User: Which surface of CutA, a divalent-cation tolerance protein from Verrucomicrobiota, is this nanobody to cover?

Target: MKLALTTFATQEEAAAVVRQLLEERVIACGTILPPARSLYVWHGKVEDSTESVVLLKTGASRLDDLRERLLALHPYDTPEFVVLDPETASPAYLAWVRQSCGE

Starting nanobody: QVQLVESGGGLVQAGGSLRLSCAASGFTSPILSMAWYRQAPGKEREWVAAIYIGDDSIKYADSVKGRFTISRDNAKNTVYLQMNSLKPEDTAVYYCYVLAKYKYWGQGTQVTVSA

Co-folded model of the target and the binder:
């Protein structure tokens, strides 16, 4: 399985996109974390924004499809898409993720 | 062909009101949400308000709560932004955003609020 991190301006934008990705079976699960503060430099200034971080869980074979669909659905021109490779996960959970993505 | 046609921008004095509209046509898949974003010069585009059609929820950015109202006309697939008590800080290009099978952006309409 793979994890992917992405961010949205709001919980509601995140939920709309996660629902669509689930319907397309390109993810098994999307966990929308509580709102977070993001600090970063933009045009020479430190910005302080509220964002919604999302953990996406998918089968390794669906990762390219997930990237394509997220880019097509996400309101940002260049959305965050950072892939994490779990060292391990429980066998039952891995089986559920694979089945949910049609693997 | 998908089209988003925005209107209603302009110049207004502080404390004034404007109503933006965005007519959406040519969609062959269900619309999931309709929203307004804005971009001031030198800043990132920021979310303003949205209607999420699946659960009929309406949400606003904190900076506009109580002053702006988003609404839609289901029969016309048109989304509106009523902007009241306008401030100079509301000066931006306002973009219509529609999420369906793909994301779609309008061309933008300028709103300028003078002191």
């Amino acid at each position: 399985m793979k994890l992917a991190l992405t961010t949205f301006a709001t919980q509601e934008e995140a939920a709309a996109v996660v629902r669509q990705l689930l319907e397309e079976r390109v993810i098994a699960c999307g966990t929308i974390l509580p709102p977070a503060r993001s600090l970063y430099v933009w045009h020479g200034k430190v910005e302080d924004s509220t964002e919604s971080v999302v953990l996406l869980k998918t089968g390794a074979s669906r990762l390219d499809d997930l990237r394509e669909r997220l880019l097509a659905l996400h309101p940002y021109d260049t959305p965050e898409f950072v892939v994490l490779d779990p060292e391990t996960a429980s066998p039952a959970y891995l089986a559920w993720v694979r089945q949910s993505c049609g693997e | 062909q998908v089209q988003l046609v925005e209107s209603g921008g302009g110049l207004v004095q502080a404390g004034g009101s404007l109503r933006l509209s965005c007519a959406a046509s040519g969609f062959t898949s269900p619309i999931l949400s309709m929203a307004w974003y804005r971009q001031a010069p030198g800043k990132e585009r920021e979310w303003v308000a949205a209607i999420y059609i699946g659960d009929d929820s309406i949400k606003y950015a904190d900076s506009v709560k109580g002053r702006f109202t988003i609404s839609r006309d289901n029969a016309k697939n048109t989304v509106y932004l009523q902007m009241n008590s306008l401030k100079p800080e509301d000066t931006a290009v306002y973009y219509c955003y529609v999420l369906a099978k793909y994301k779609y952006w309008g061309q933008g309409t300028q709103v300028t609020v003078s002191a």

Expert: The site spans CutA's helical stretches from Glu12 to Glu24 and Arg69 to Leu73, their neighbouring loops, and Trp42 on a strand. The starting nanobody has no reliable pose there. All structures and changes in binding come from computation, with nothing measured. Numbering runs sequentially along each chain, without an antibody scheme.

User: Each design alters the nanobody, starting from the best design so far. What does Tyr102Asn in CDR3 do?

Expert: Without a dependable pose, Tyr102 has no assignable partner. The predicted effect is negative. The pose remains uncertain, so contacts cannot explain why, and tyrosine stays.

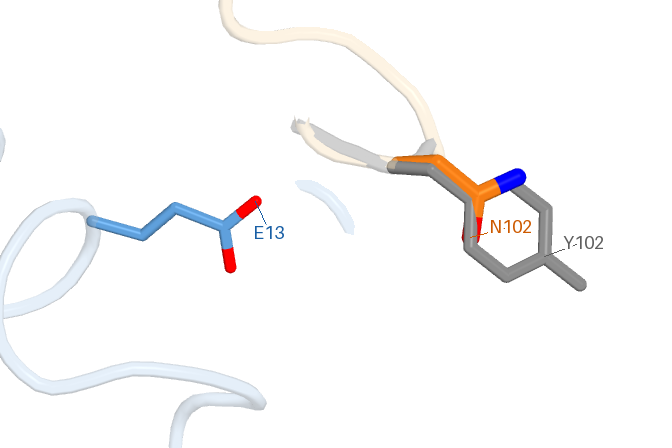
Tyr102Asn near CutA's Glu13, with the old side chain gray, the new one orange and target residues blue. Only one of the repeated predictions is pictured each time, with dashes for its possible hydrogen bonds; the text goes by what most predictions agree on, which may be fewer bonds.

User: What about Ser33Ile in CDR1, Tyr52Phe in CDR2, and Ala100Ser and Lys101Ser in CDR3?

Expert: None of the old residues has a trustworthy contact. Together the substitutions are predicted to stabilize the complex, giving the best design so far. A pose emerges: Ile33 rests on CutA's Glu13 and Ala16, Phe52 on Glu12 and Glu13. Ser100 grazes the target's Leu73, and Ser101 makes a backbone hydrogen bond to its Arg69. Nonpolar groups may suit the glutamates' carbon stems, though no substitution can be credited alone.

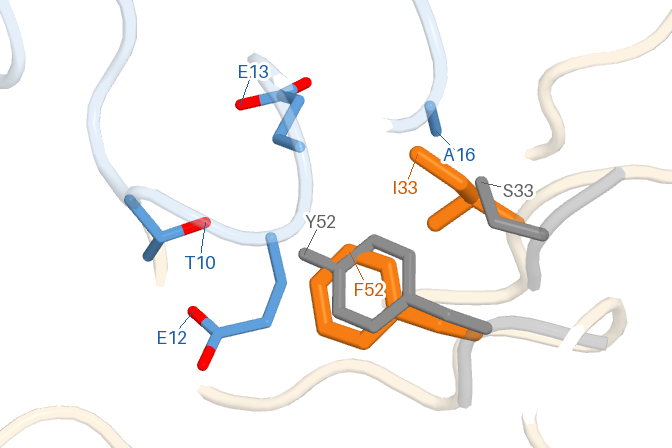
Tyr52Phe and Ser33Ile beside CutA's Glu12, Glu13 and Ala16.

User: And Tyr97Lys, Ser101Tyr, Tyr102Trp and Lys103Tyr, all in CDR3?

Expert: Tyr97 lies against CutA's Pro75, Ser101 bonds to Arg69, and Tyr102 touches Ala72. Lys103 hydrogen-bonds to the target backbone at Leu71, Ala72, His74 and Tyr76. The set is predicted to be strongly deleterious. No credible pose survives, perhaps because bulky rings disrupt that network.

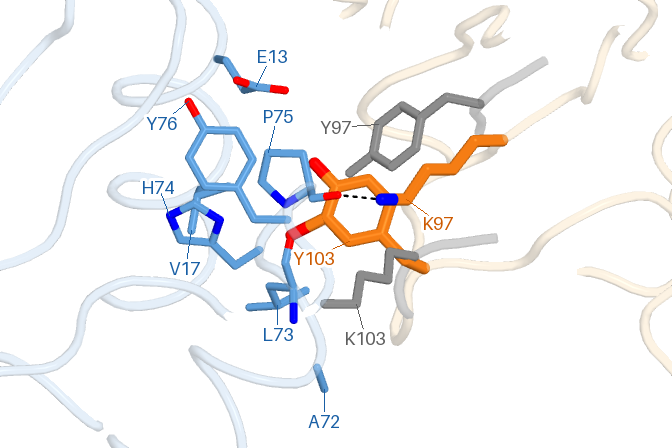
Lys103Tyr and Tyr97Lys near CutA's Ala72 through Tyr76.

User: Does Asp55Glu in CDR2 matter?

Expert: Asp55 has no consistent contact with CutA. The predicted effect is large and positive, so Glu55 is carried forward. It leans on the target's Arg19 and forms a salt bridge with it, while framework Tyr37 gains contact with CutA's Pro75. The charge is unchanged, so the extra methylene probably supplies the necessary reach.

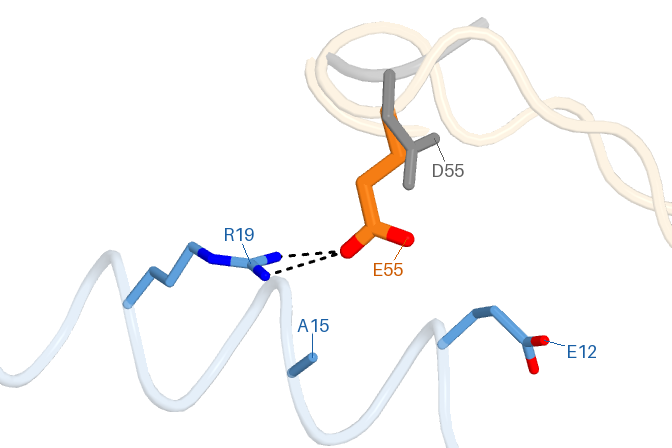
Asp55Glu with CutA's Glu12, Ala15 and Arg19.

User: How do Glu55Phe, Ser101Lys and Tyr102Asp fare?

Expert: The old residues meet CutA's Arg19, Arg69 and Ala72, respectively. This design is predicted to destabilize the complex greatly. Phe55 covers the target's Ala15, Ala16 and Arg19, Lys101 retains the backbone bond, and Asp102 forms a salt bridge with Arg69. These gains may not repay the lost Arg19 salt bridge, although the other substitutions could also hurt.

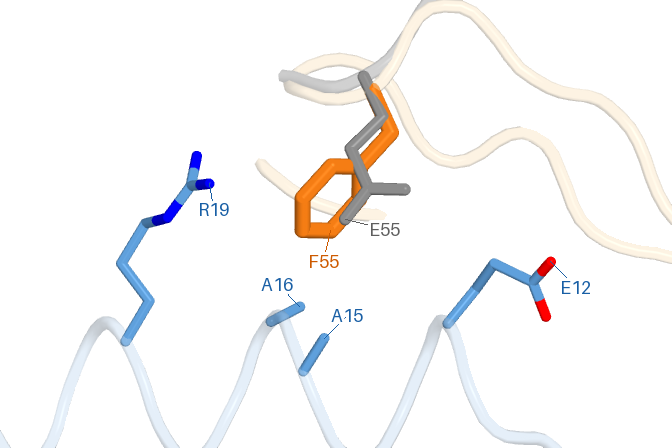
Glu55Phe beside CutA's Ala15, Ala16 and Arg19.

User: Suppose we take Ile33Val, Lys59Asp and Lys103Asn.

Expert: Ile33 sits on CutA's Glu13 and Ala16, and Lys103 holds the backbone around Ala72. Lys59, in CDR2, touches the target's Thr10 and forms a salt bridge with Glu12. The predicted effect is strongly negative, with no reliable pose. Aspartate could repel Glu12, and both other replacements have less reach.

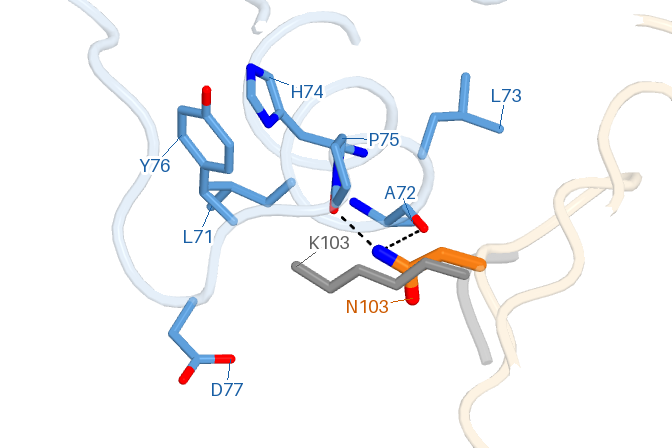
Lys103Asn near CutA's Leu71 through Asp77.

User: What if Ile33Val comes with Tyr102Gly and Lys103Arg?

Expert: Besides Ile33's packing, this involves Tyr102's contact with CutA's Ala72 and Lys103's backbone bonds. The combination is predicted to be highly deleterious, and the pose becomes uncertain. Arginine preserves the charge but may fit poorly; valine and glycine also remove packing surface, so the cause is unresolved.

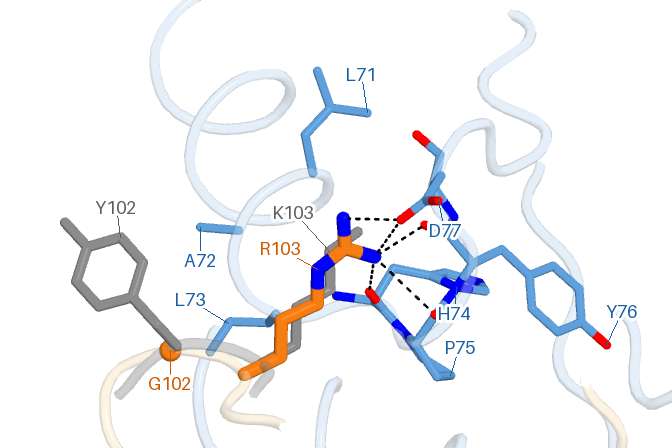
Lys103Arg and Tyr102Gly beside CutA's Leu71 through Asp77.

User: And Lys103His alone?

Expert: Alongside its hydrogen bonds, Lys103 lies against CutA's Ala72, His74 and Pro75. Histidine is predicted to destabilize the complex. It bonds to the target backbone at Leu71, Ala72 and His74, but loses the Tyr76 bond and the packing on His74 and Pro75. The nanobody's Tyr37 also lets go of Glu13 and Pro75, while its Glu44 switches a hydrogen bond from CutA's Tyr40 to Trp42. Lysine's flexible, charged tip probably suits the carbonyls at this helix end better.

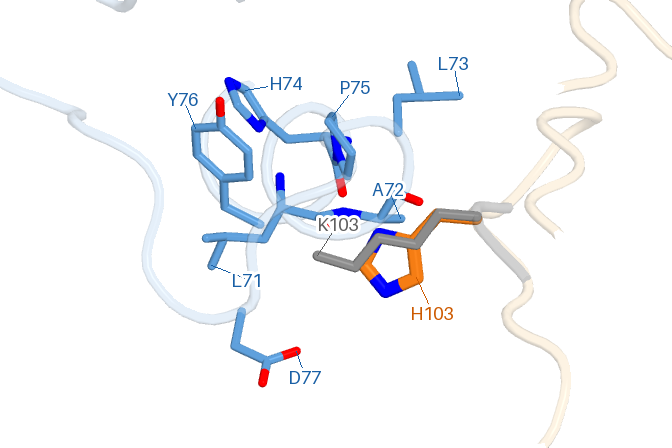
Lys103His with CutA's Leu71, Ala72, His74 and Tyr76.

User: What happens with Phe52Ser, Lys59Gly, Tyr97Glu and Tyr102His?

Expert: Phe52 and Lys59 both meet CutA's Glu12, and Tyr102 touches Ala72. Tyr97 rests on the target's Pro75 and bonds to Leu73's backbone. A large negative effect is predicted. No convincing pose remains, plausibly because packing and a salt bridge disappear together.

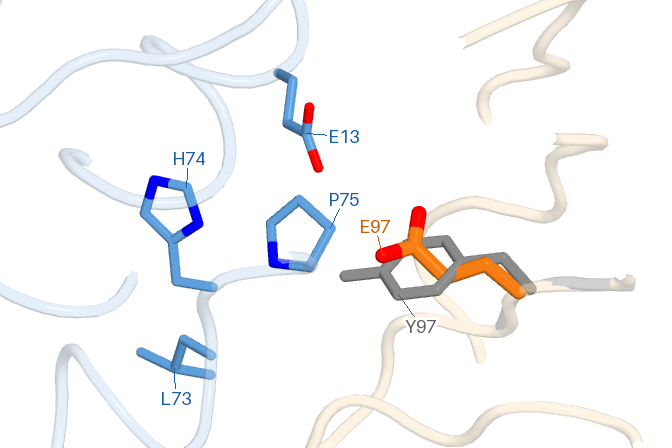
Tyr97Glu near CutA's Glu13, Leu73 and Pro75.

User: Consider Ile33Lys, Glu55Gln, Lys59His and Ser100Ile.

Expert: Ile33 contacts CutA's Glu13 and Ala16, Glu55 and Lys59 pair with Arg19 and Glu12, and Ser100 brushes Leu73. These substitutions are predicted to destabilize the complex severely, leaving its arrangement unclear. Glutamine is uncharged and histidine usually so, which would undermine both salt bridges.

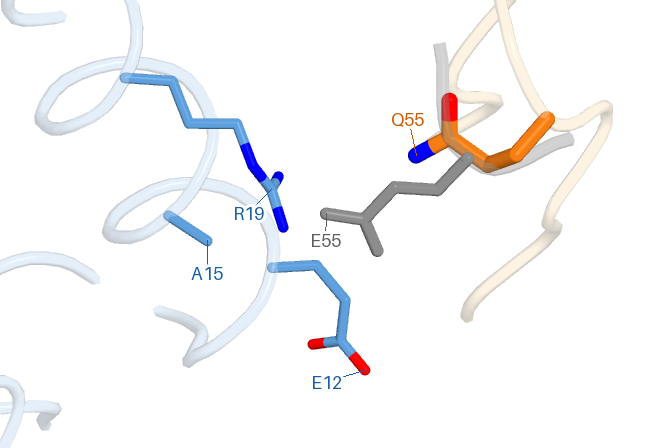
Glu55Gln with CutA's Glu12, Ala15 and Arg19.

User: How does Ile33Leu compare?

Expert: Ile33 fits against CutA's Glu13 and Ala16. The substitution is predicted to be deleterious. Leucine only skims those residues. As the two side chains are isomers, isoleucine's branch nearer the backbone probably fills this spot better.

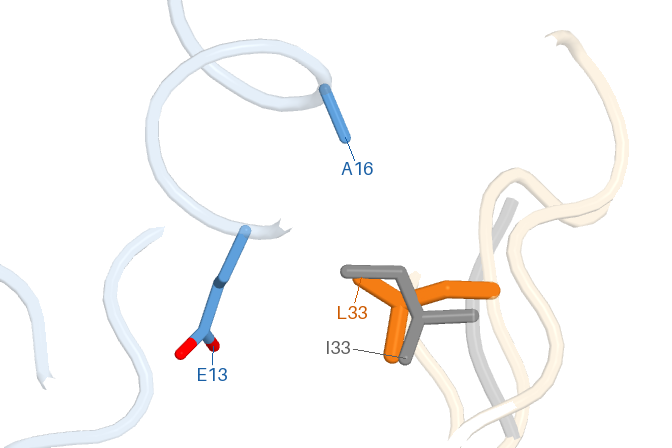
Ile33Leu beside CutA's Glu13 and Ala16.

User: What about Leu32Val, Leu99Ile and Ser101Arg?

Expert: Leu32 in CDR1 just reaches CutA's Gln20, Leu99 in CDR3 presses on Leu73, and Ser101 bonds to Arg69. The predicted effect is sharply negative, and no dependable pose is found. Altered branching could spoil the packing, or the new arginine could repel the target's Arg69.

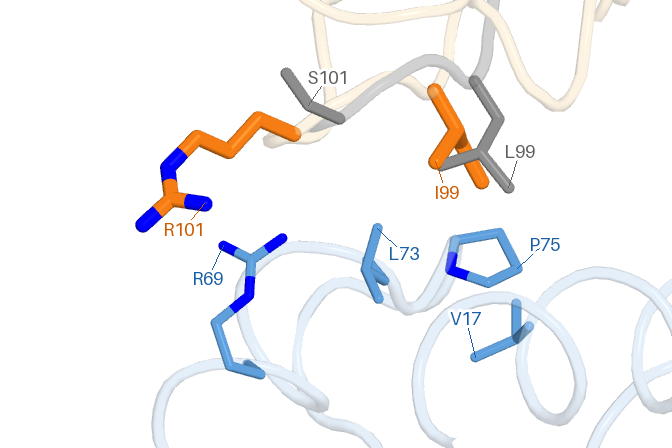
Ser101Arg and Leu99Ile near CutA's Arg69 and Leu73.

User: And Ile33Ser, Phe52Ile and Tyr97Thr?

Expert: Ile33 and Phe52 share CutA's Glu13, while Tyr97 meets Leu73 and Pro75. The trio is predicted to be very deleterious, with the pose in doubt. Each replacement is smaller, suggesting lost packing on both sides of the site.

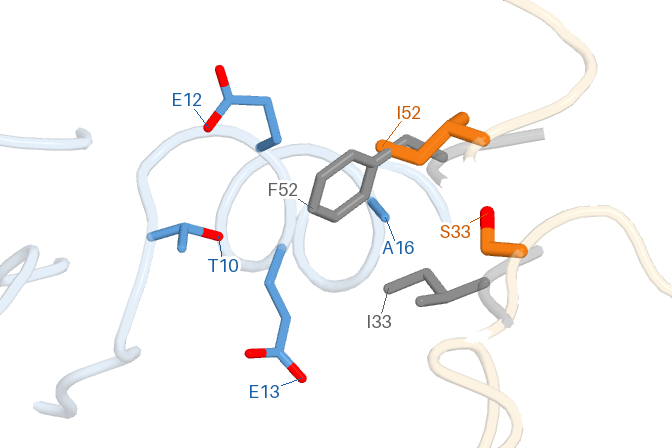
Phe52Ile and Ile33Ser beside CutA's Glu12, Glu13 and Ala16.

User: What does Phe52Ile do by itself?

Expert: Phe52 spans CutA's Glu12 and Glu13. Isoleucine is predicted to destabilize the complex substantially. It reaches only Glu12, and the nanobody's Tyr37 loses the target's Pro75. Being hydrophobic seems insufficient here: a broad, flat ring may be needed to cover both glutamates.

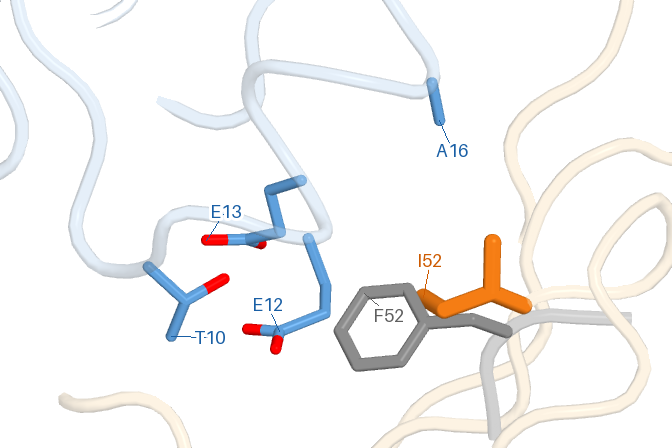
Phe52Ile with CutA's Thr10, Glu12 and Glu13.

User: How about Phe52Leu, Leu99Ile, Ser101Gly and Tyr102Arg?

Expert: The original residues contact CutA's Glu12 and Glu13, Leu73, Arg69 and Ala72, in that order. The prediction is a large negative effect, without a trustworthy pose. Losing the ring at 52 again is a plausible cause, though this design cannot isolate it.

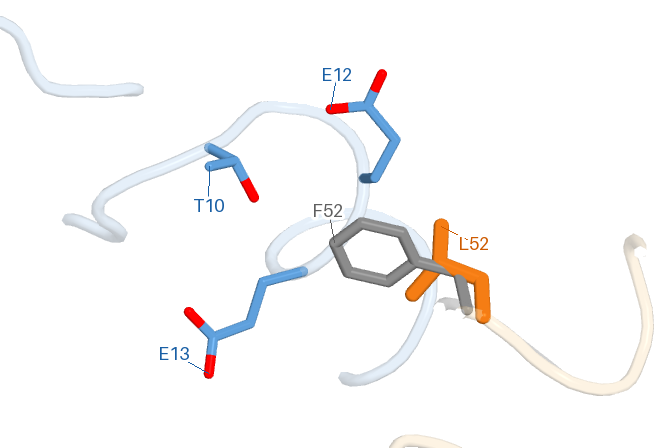
Phe52Leu near CutA's Thr10, Glu12 and Glu13.

User: And Lys59Glu, Tyr97Arg and Leu99Ile?

Expert: Lys59 pairs with CutA's Glu12, while Tyr97 and Leu99 lie against Pro75 and Leu73. This design is predicted to be severely deleterious, and it has no settled pose. Reversing the charge facing Glu12 may compound poorer CDR3 packing.

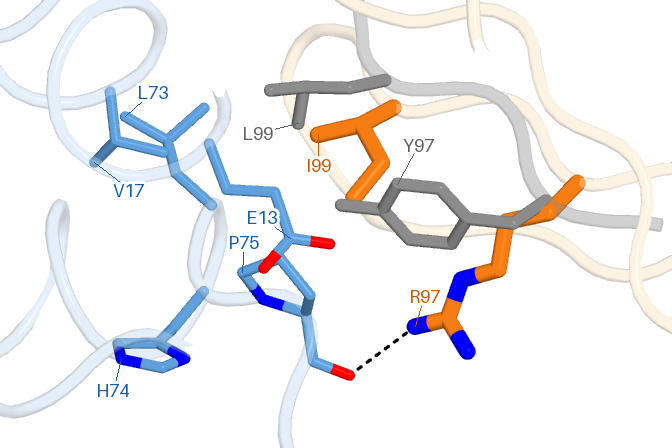
Tyr97Arg and Leu99Ile beside CutA's Leu73, His74 and Pro75.

User: What follows from Ser100Asp, Ser101Leu and Tyr102Lys?

Expert: Ser100 grazes CutA's Leu73, Ser101 bonds to Arg69 through the backbone, and Tyr102 touches Ala72. The changes are predicted to destabilize the complex greatly. Yet the new residues keep those same contacts, which therefore do not explain the result.

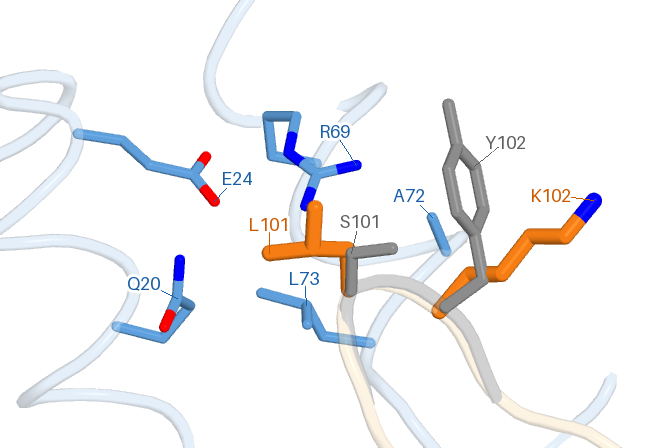
Ser101Leu and Tyr102Lys near CutA's Arg69, Ala72 and Leu73.

User: What about Leu32Met, Gly54Val and Tyr102Asn?

Expert: Leu32 skims CutA's Gln20, Gly54 in CDR2 has no regular partner, and Tyr102 rests on Ala72. The combination is predicted to be beneficial and becomes the best design so far. Met32 settles on the target's Ala16 and Gln20, Val54 meets Arg19, and Asn102 hydrogen-bonds to Arg69. Glu55 gains contact with CutA's Glu12, Lys103 trades Pro75 for Leu73, and Glu44 loses its bond to Tyr40. Wider coverage of the first helix may help. Tyr102Asn alone was predicted to be deleterious in the starting nanobody, so either it depends on context or its companions outweigh it.

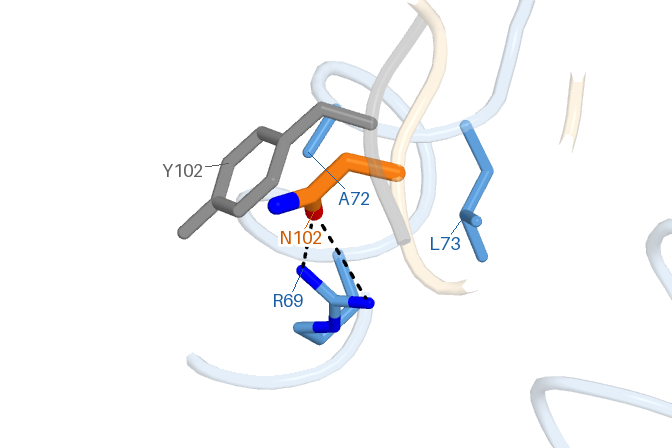
Tyr102Asn with CutA's Arg69, Ala72 and Leu73.

User: And Leu99His, Ser100Tyr, Asn102Asp and Lys103Met?

Expert: Leu99 contacts CutA's Leu73, Ser100 brushes Gln20 and Leu73, Asn102 bonds to Arg69, and Lys103 engages the backbone at the helix end. The predicted effect is strongly negative, with no reliable pose. Methionine cannot donate lysine's side-chain hydrogen bonds, though the other substitutions may contribute.

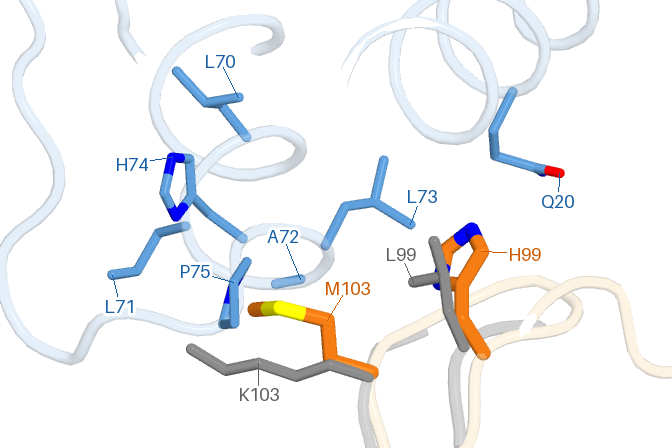
Lys103Met and Leu99His near CutA's Leu71 through Pro75.

User: Which design is best overall?

Expert: The one combining Leu32Met, Ser33Ile, Tyr52Phe, Gly54Val, Asp55Glu, Ala100Ser, Lys101Ser and Tyr102Asn. Relative to the start, it is predicted to stabilize the complex greatly, with moderate confidence in the interface.

Its sequence is: QVQLVESGGGLVQAGGSLRLSCAASGFTSPIMIMAWYRQAPGKEREWVAAIFIVEDSIKYADSVKGRFTISRDNAKNTVYLQMNSLKPEDTAVYYCYVLSSNKYWGQGTQVTVSA

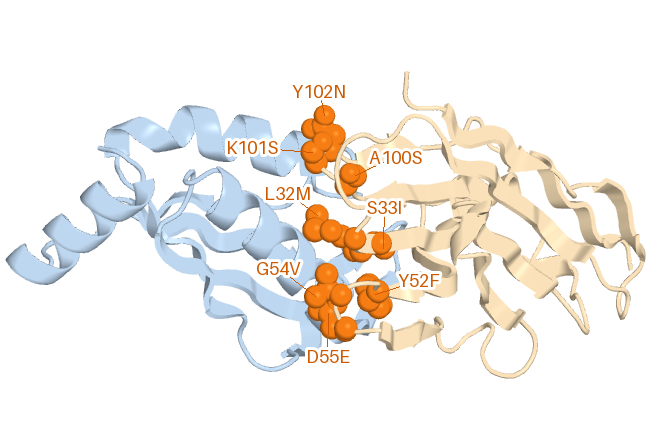
The final complex, with CutA pale blue, the nanobody pale orange and side chains differing from the start as orange spheres.

User: So what does this target want from a binder?

Expert: Along CutA's first helix, the predictions favor closely fitted nonpolar side chains flanked by complementary charges. The nanobody's Ile33 and aromatic Phe52 cover Glu12, Glu13 and Ala16, while Glu55 has the length to pair with Arg19. At the other helix's end, they favor Lys103 bonding to the target backbone. Single substitutions support these four choices.

Evidence for the rest comes from combined changes or contacts alone. It favors positive Lys59 facing CutA's Glu12, nonpolar Met32 and Val54 on the first helix, Leu99 against Leu73, Tyr97 against Pro75, and small polar residues at 100 to 102 near Arg69 and Leu73. In the framework, Tyr37 and Trp105 also meet the target's Pro75, Trp47 covers Ala9 and Thr10, and Glu44 touches Trp42.

The predictions argue against leucine at 33, isoleucine at 52, the shorter aspartate at 55 and histidine at 103. More tentatively, they disfavor removing either salt bridge or changing several established contacts at once.